Q: The target is a bacterial polymerase beta nucleotidyltransferase domain-containing protein: MKNIEDLKRFLISTFPEEEIILFGSRARGDASQHSDIDVAIRGKEKLKRALAEARFVIEESRLPYKVDLVDLSQAPYLETVIEKEGVVWH

The starting antibody Fv, with heavy chain HC and light chain LC, is: VH: QVQLVQSGAEVKKPGASVKVSCKASGYDFEFDSSHWVRQAPGQGLEWMGNIYPLFDVTNYAEKFKNRVTMTRDTSISTAYMELSRLRSDDTAVYYCARARGMLILEYWGQGTLVTVSS VL: DIVMTQSPLSLPVTPGEPASISCRSSQNSDDDDSDGSVEWYLQKPGQSPQLLIYKDSERASGVPDRFSGSGSGTDFTLKISRVEAEDVGVYYCFQSLDGRYTFGQGTKVEIK

Backbone model:
């Protein structure tokens, strides 16, 4: 994986029934070249296996960014952040 | 429609290698994982490993990790599984499968019989 | 390693009667409660496996509603409310956890 567009397409394939939302500095437009990529997954239950697998593949891909995948059901406090700055990928 | 078409049956001698192909159509091959599962005659299903084509990331079952290589050619939407140093107990039907959401083996190839005999 | 243990391994049934197949994961729950889920595959005689149930209870496309799945933790169940002759074959549960992917041994369902 070379870039953020490949990451986005990978995540859409991995979470085909879930919403995928970019947030954080890259969503706000104030990211530096080295900023993390923060992505929220909003879906039904039973995401642990898919999230673990996605994190493994991203780490093994040697993508030159740190990617933080967040299950919104485990982090409801982020809903206000998502509403303010979220960019819907899916 | 999603289709997975595998290469034909093979007969090999012990010590040889076999490379089975799995040509995909009807989906975006690069972004879905491909899994390999085998079934010895009269036995159950045995997961061998998978590949994520976009990243060329592989994950092998411990039993096979020293003998199996999974590759892909994204230009022709084809996954490959190569098993080396074949033994008679590697005689099996070898399946490829395309996963939905990485984990759900929704579409399966027709299987490839590999027979290892002296 | 995950071990998926199915019970029974052989299930002779009379058409029209219910059938139930259980699957237990040996998964090490050092990670707290597991929201793990399983898939169920059917392999009819002479055919490739086909997806039957995913995420414990969701029927794959074209699967009749006489098939239902349930489960939580390490224990999972597939039920057939009224077995038909076309339901014969070997049923496999399947789980992934921490990059490990494991089929159960299979349950052969046949008409007696």
């Amino acid at each position: 994986m070379k870039n953020i567009e490949d990451l986005k397409r990978f995540l859409i394939s991995t979470f085909p029934e879930e919403e995928i939302i970019l947030f954080g500095s890259r969503a706000r437009g104030d990211a530096s070249q080295h900023s993390d990529i923060d992505v929220a997954i909003r879906g039904k239950e039973k995401l642990k296996r898919a999230l673990a697998e996605a994190r493994f593949v991203i780490e093994e891909s040697r993508l030159p960014y740190k990617v933080d995948l967040v299950d919104l059901s485990q982090a409801p406090y982020l809903e206000t952040v998502i509403e303010k700055e979220g960019v819907v990928w899916h | 429609q999603v289709q997975l078409v595998q290469s034909g049956a093979e007969v090999k001698k012990p010590g040889a290698s076999v490379k089975v192909s799995c040509k995909a159509s009807g989906y975006d091959f690069e972004f879905d994982s491909s899994h390999w599962v085998r079934q010895a005659p009269g036995q159950g299903l045995e997961w061998m490993g998978n590949i994520y084509p976009l990243f060329d990331v592989t994950n092998y079952a411990e039993k096979f990790k020293n003998r199996v290589t999974m590759t892909r050619d994204t230009s022709i939407s084809t996954a490959y599984m190569e098993l080396s140093r074949l033994r008679s107990d590697d005689t099996a039907v070898y399946y490829c499968a395309r996963a939905r959401g990485m984990l759900i083996l929704e579409y399966w190839g027709q299987g490839t019989l590999v027979t290892v005999s002296s | 390693d995950i071990v998926m243990t199915q019970s029974p391994l052989s299930l002779p049934v009379t058409p029209g009667e219910p059938a139930s197949i259980s699957c237990r994961s040996s998964q090490n729950s050092d990670d707290d409660d597991s929201d793990g889920s399983v898939e169920w595959y059917l392999q009819k005689p002479g055919q490739s496996p086909q997806l039957l149930i995913y995420k414990d209870s969701e029927r794959a496309s074209g699967v009749p509603d006489r098939f239902s799945g349930s489960g939580s933790g390490t224990d999972f169940t597939l039920k057939i409310s009224r077995v038909e002759a076309e339901d014969v074959g070997v049923y496999y549960c399947f789980q992934s956890l921490d990059g490990r992917y494991t089929f159960g041994q299979g349950t052969k369902v046949e008409i007696k």

How does it sit?

A: Every structure here is computed, and every gain, loss or tie is an estimate rather than a measurement. Numbering runs sequentially along each chain, and residues without HC or LC are the target's. The HC loops cover a helical face, including R9, F10, S13, E53 and V57. The LC forms salt bridges with E17, E18, K46, K48 and R49.

Q: The first trial is HC L103->N + LC G99->L. In CDR-H3, the leucine rests against R49, A50 and E53; in CDR-L3, the glycine grazes E53. Would this improve on the start?

A: No, the prediction is a lateral change. The asparagine keeps only E53, while the new leucine meets E53 and F56. Lost and gained packing may cancel.

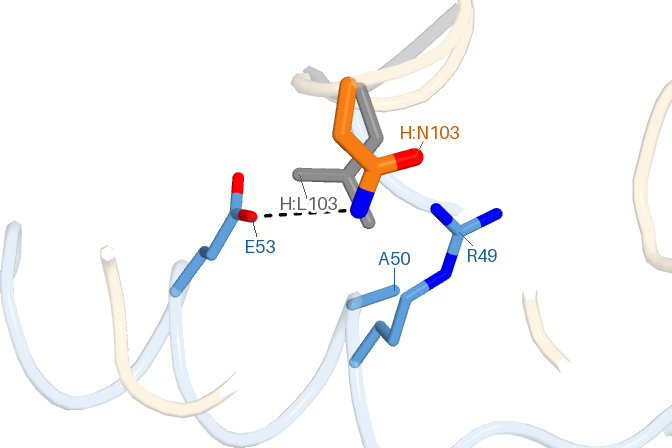
HC L103->N near R49, A50 and E53, with the old side chain gray, the new one orange and target residues blue. Only one of the repeated predictions is pictured each time, with dashes for its possible hydrogen bonds; the text follows the consensus of the predictions, so the two can differ.

Q: In LC Y54->K + LC G99->F, the framework tyrosine starts out brushing E17, and the glycine E53. What is the consequence for binding?

A: Predicted binding is unaltered. The lysine finds no steady partner. The phenylalanine lies against A52, E53 and F56, but HC R100 loses its bridge to E17, possibly offsetting that.

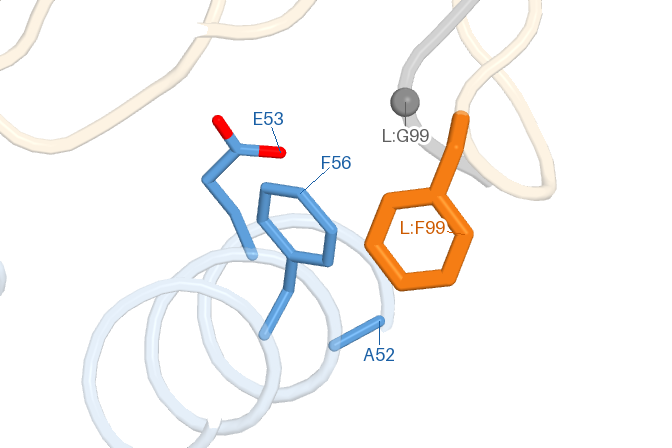
LC G99->F beside A52, E53 and F56.

Q: HC G101->R + LC D35->P replaces a CDR-H3 glycine skimming S13, T14 and P16, and a CDR-L1 aspartate touching K48. Is binding more or less avid?

A: Equally avid, as modelled. The arginine bridges to E18 and E45 and hydrogen-bonds to the T14 backbone. The proline leaves K48, and neighboring contacts slip, perhaps cancelling the gain.

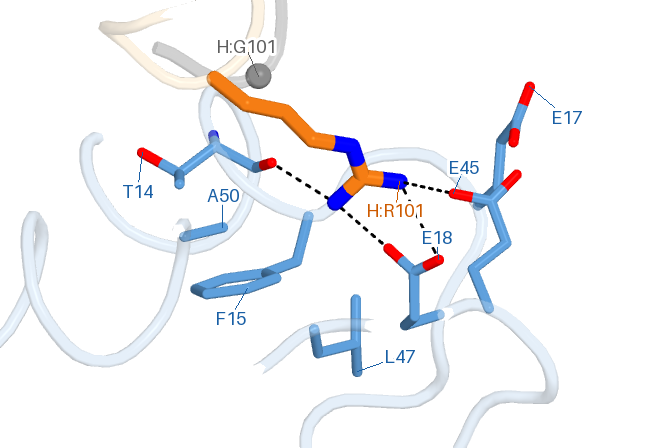
HC G101->R among T14, E17, E18 and E45.

Q: LC D33 has no steady contact, and LC D56 in CDR-L2 pairs with K46. Would LC D33->F + LC D56->S compromise the hold?

A: Unlikely; the predicted hold stays the same. The phenylalanine only grazes K48, and the serine K46, suggesting that the lost salt bridge contributes little.

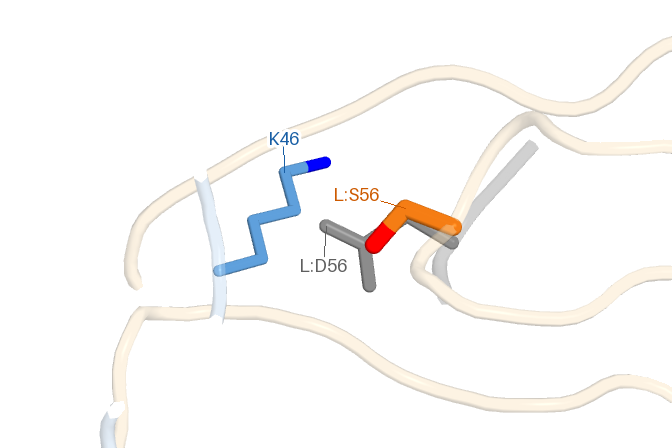
LC D56->S beside K46.

Q: HC D32, in CDR-H1, hydrogen-bonds to S13. Does HC D32->L hold on more tightly?

A: Seemingly not; its computed grip stays similar. Leucine cannot make that side-chain bond and finds no lasting contact, so the bond looks dispensable.

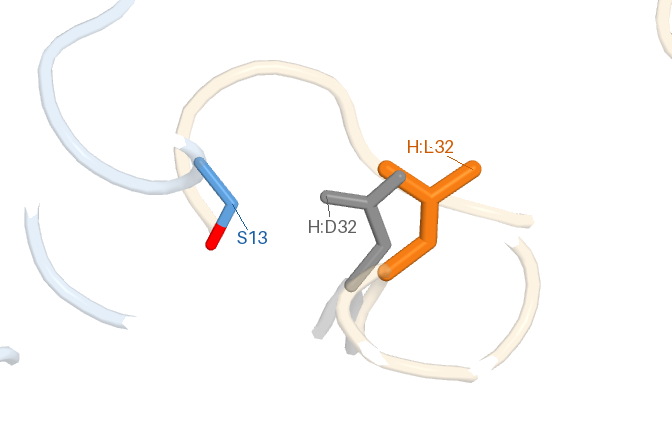
HC D32->L beside S13.

Q: HC N59 in CDR-H2 has no steady partner, while LC Y101 in CDR-L3 hydrogen-bonds to E53. Is HC N59->V + LC Y101->I worth pursuing?

A: Not for binding, which is predicted to be unchanged. The valine reaches F56 and the isoleucine lets go of E53, plausibly an even trade.

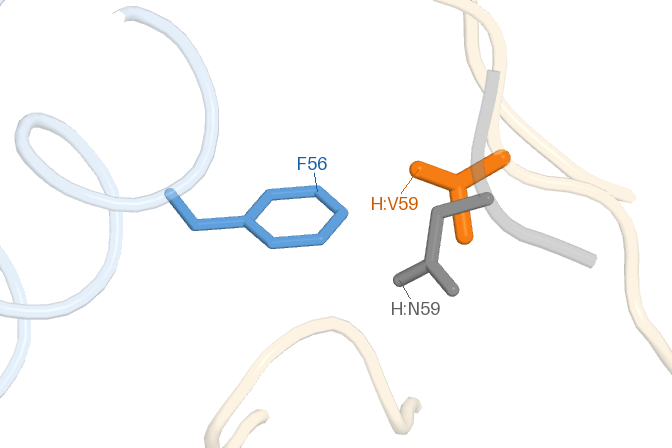
HC N59->V beside F56.

Q: LC D33->Y + LC S96->R changes the unengaged aspartate and a CDR-L3 serine brushing R49. Would it improve on the working design?

A: No, it is a predicted setback. The tyrosine skims K48 and R49. The arginine bridges to E53 and makes a backbone hydrogen bond with R49, while LC S37 loses a hydrogen bond to R49. Crowding another positive charge there may hurt, though neither substitution is isolated.

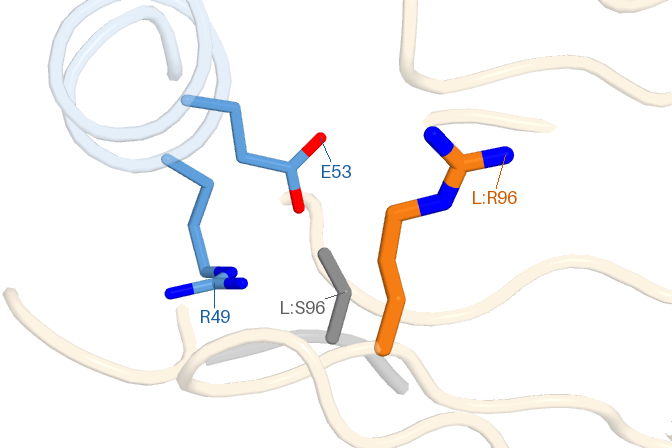
LC S96->R near R49 and E53.

Q: HC L54 in CDR-H2 leans on D6, and LC Y101 bonds to E53. What follows from HC L54->I + LC Y101->R?

A: Enhanced predicted binding, making this the working design. The isoleucine stays against D6, the arginine forms a salt bridge with E53, and HC V57 gains contact with target V57. Charge pairing or resettled packing could be responsible.

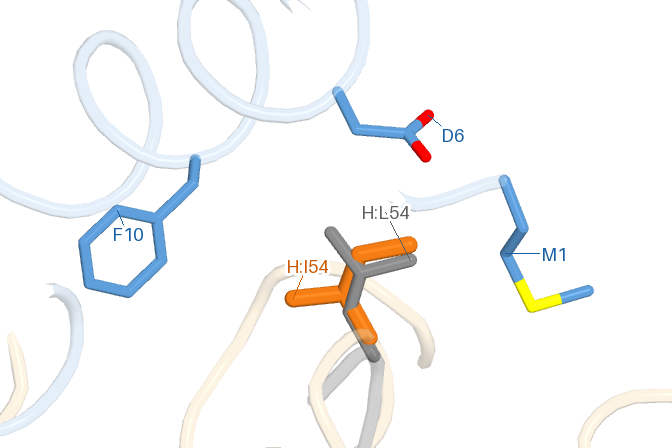
HC L54->I near M1, D6 and F10.

Q: HC G101 skims S13, T14 and P16, and HC L103 now touches R49 and E53. Does HC G101->R + HC L103->E bind more or less avidly?

A: Less avidly, by prediction. The arginine bridges to E17 and E18, while HC R100 loses E17. The glutamate pairs with R49 but sits near the like-charged E53. Repulsion is a plausible cause, since the same arginine was tolerated in an earlier pairing.

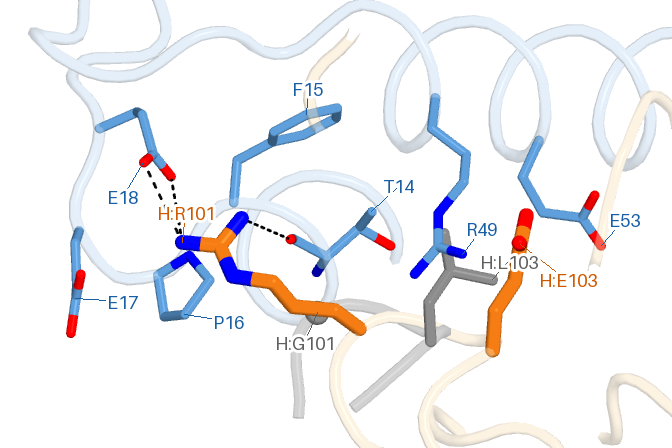
HC G101->R + HC L103->E near E17, E18, R49 and E53.

Q: HC F31 in CDR-H1 contacts D6, R9 and F10, with a backbone bond to S13. LC G36 in CDR-L1 has no steady contact. Would HC F31->P + LC G36->L compromise the hold?

A: Unlikely; the hold is predicted to tighten, and this becomes the working design. Proline nestles against R9 and S13 and keeps the backbone bond, while the leucine grazes K46. HC E30 gains a bridge to R9, and HC Y52 reaches F10. A stiffer, less bulky loop may seat its neighbors better, though the credit cannot be divided.

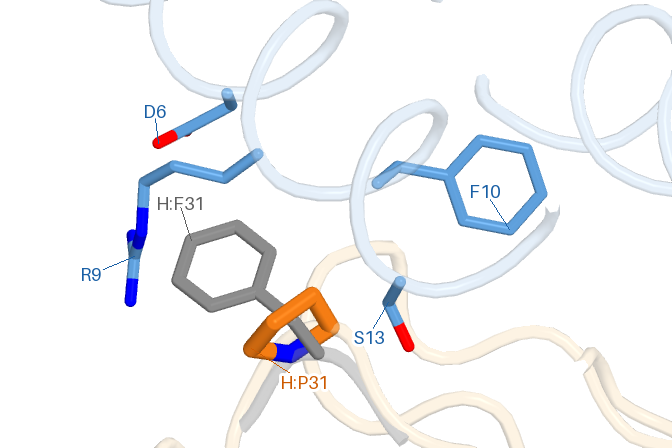
HC F31->P near D6, R9, F10 and S13.

Q: LC D32 in CDR-L1 is currently unengaged, and LC K55 in CDR-L2 bridges to E18. Does LC D32->Y + LC K55->Y grip more tightly?

A: Seemingly not; the modelled grip is similar. Neither tyrosine finds a steady partner, so the E18 bridge appears expendable.

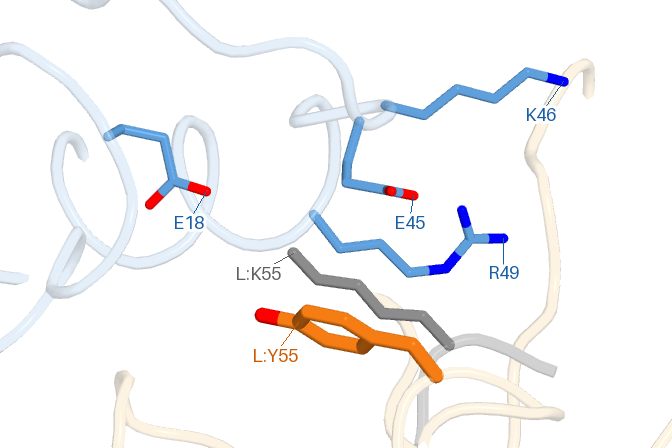
LC K55->Y near E18, E45, K46 and R49.

Q: LC D33 now pairs with K48, and LC K55 with E18. Is LC D33->T + LC K55->Y worth pursuing?

A: Not for binding; the prediction is unchanged. Both bridges vanish, and the tyrosine merely brushes K46 and R49. Such charge pairs may be worth little when water can replace them.

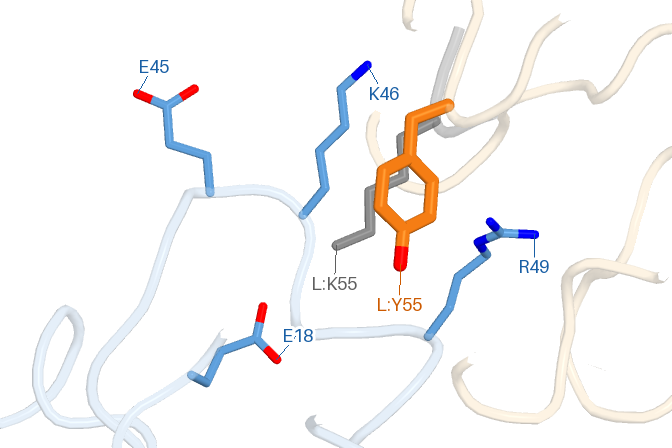
LC K55->Y near E18, E45, K46 and R49.

Q: HC L103 touches R49 and E53, and LC R101 bridges to E53. Would HC L103->N + LC R101->Y improve on the working design?

A: No, it is computed as a lateral change. The asparagine disengages, and the restored tyrosine hydrogen-bonds to E53. That cautions against crediting the arginine alone for the earlier gain.

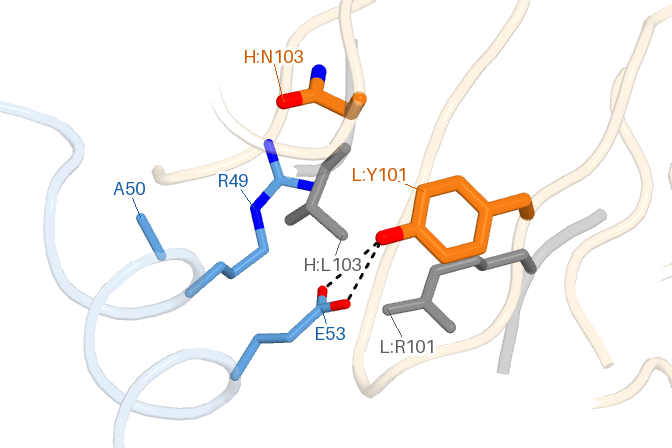
HC L103->N + LC R101->Y near R49, A50 and E53.

Q: HC V57 in CDR-H2 rests against target V57 and E60, and LC Y54 now hydrogen-bonds to E17. What does HC V57->S + LC Y54->G do?

A: It reduces predicted binding. The serine only skims target V57 and S61. The glycine loses E17, and LC E58 ends up near that like charge. Lost nonpolar packing, the missing tyrosine or both may be responsible.

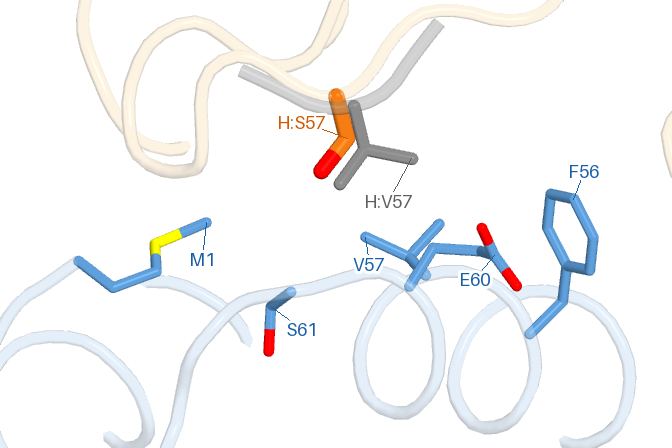
HC V57->S near F56, V57, E60 and S61.

Q: HC L103->K replaces the leucine against R49 and E53, with no other substitution. More or less avid?

A: More avid in the prediction, so it becomes the working design. The lysine just brushes E17, while HC R100 loses its E17 bridge and HC M102 leaves T14 and E53. These contacts do not explain the gain. A positive charge may suit the nearby acids, consistent with asparagine tying and glutamate appearing in a setback.

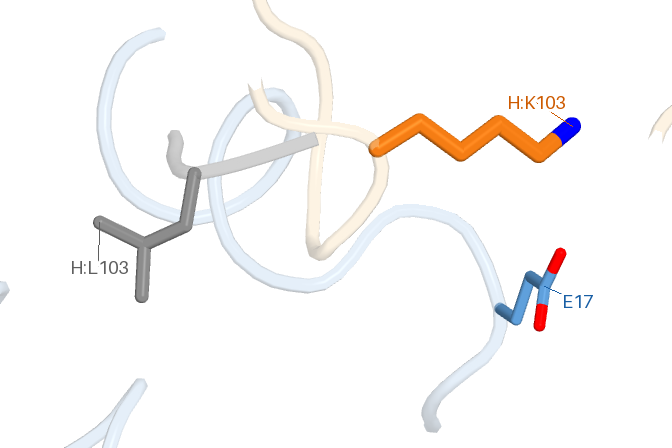
HC L103->K near E17, with the old binder laid onto the new pose.

Q: HC E30 in CDR-H1 lies against R9 and bridges to it, near the like-charged D6. LC G99 grazes E53. Would HC E30->T + LC G99->E compromise the hold?

A: Unlikely; the expected hold stays the same. Threonine gives up the bridge but also the repulsion, which may balance. The glutamate meets E53 and F56, again without evident benefit from filling that space.

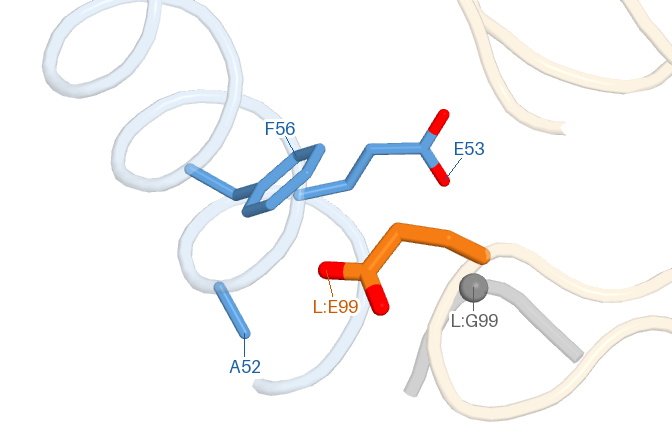
LC G99->E beside A52, E53 and F56.

Q: HC Y52 in CDR-H2 contacts F10, E53 and target V57, hydrogen-bonding to E53. LC L36 brushes K46. Does HC Y52->R + LC L36->F hold on more tightly?

A: Seemingly not; its predicted grip loosens greatly. No reliable pose emerges, so new contacts cannot be described. Replacing a central aromatic ring with a charge beside nonpolar residues is the likelier cause, though the phenylalanine cannot be excluded.

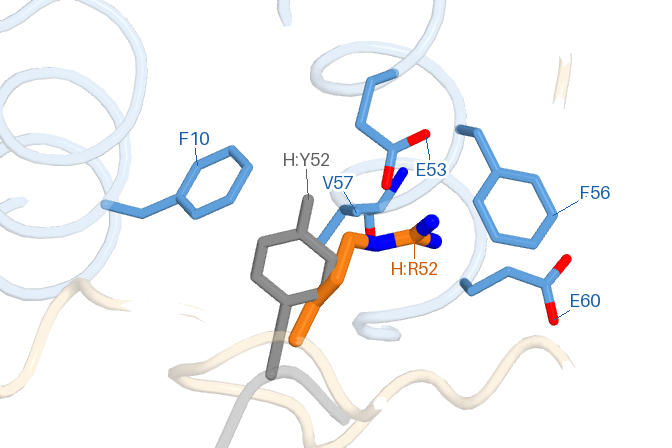
HC Y52->R near F10, E53 and V57, with the variant laid onto the earlier design's pose.

Q: HC M102 in CDR-H3 now lies against L47. Is HC M102->I worth pursuing?

A: Not for binding, which is modelled as unchanged. Isoleucine meets R49, A50 and E53 instead, and HC R100 and LC K55 bridge to E17. Either hydrophobic side chain seems to serve.

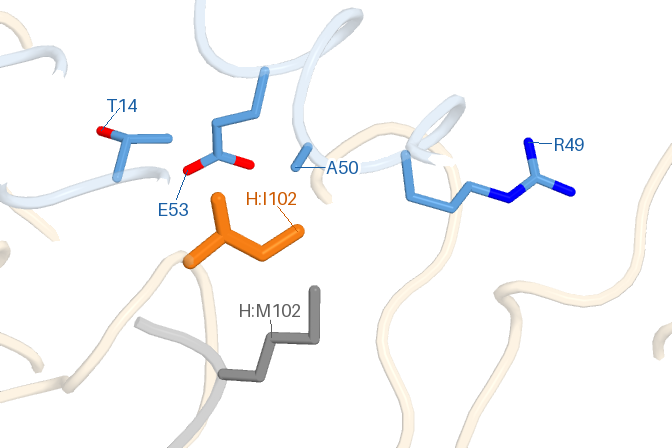
HC M102->I near T14, R49, A50 and E53, with the old binder laid onto the new pose.

Q: Which design is best overall?

A: The one carrying HC F31->P + HC L54->I + HC L103->K + LC G36->L + LC Y101->R. Its predicted binding is far better than the start's, with a confidently modelled interface: VH: QVQLVQSGAEVKKPGASVKVSCKASGYDFEPDSSHWVRQAPGQGLEWMGNIYPIFDVTNYAEKFKNRVTMTRDTSISTAYMELSRLRSDDTAVYYCARARGMKILEYWGQGTLVTVSS VL: DIVMTQSPLSLPVTPGEPASISCRSSQNSDDDDSDLSVEWYLQKPGQSPQLLIYKDSERASGVPDRFSGSGSGTDFTLKISRVEAEDVGVYYCFQSLDGRRTFGQGTKVEIK

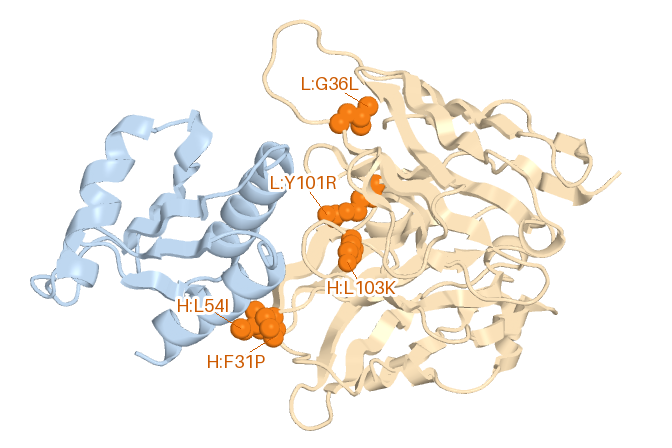
The final complex, with the target pale blue, the binder pale orange and side chains that differ from the start as orange spheres.

Q: What does this target want from a binder?

A: The predictions favor aromatic and nonpolar side chains in CDR-H2: HC Y52 against F10, E53 and target V57, HC I54 against D6 and R9, HC F55 against F10 and L63, and HC V57 against target V57 and E60. Compact HC P31 fits by R9 and S13, with HC D28 and HC E30 pairing with R9. CDR-H3 does well with a hydrophobic residue at HC 102 and lysine at HC 103, the only gain traced to a single substitution. At LC 101, arginine or tyrosine can engage E53.

The predictions argue against arginine at HC 52 or LC 96, glutamate at HC 103, and shrinking HC V57 and LC Y54 together, although each warning comes from paired substitutions. Extra bulk at LC 99 brings no evident gain, and the LC salt bridges to E18, K46 and K48 appear dispensable.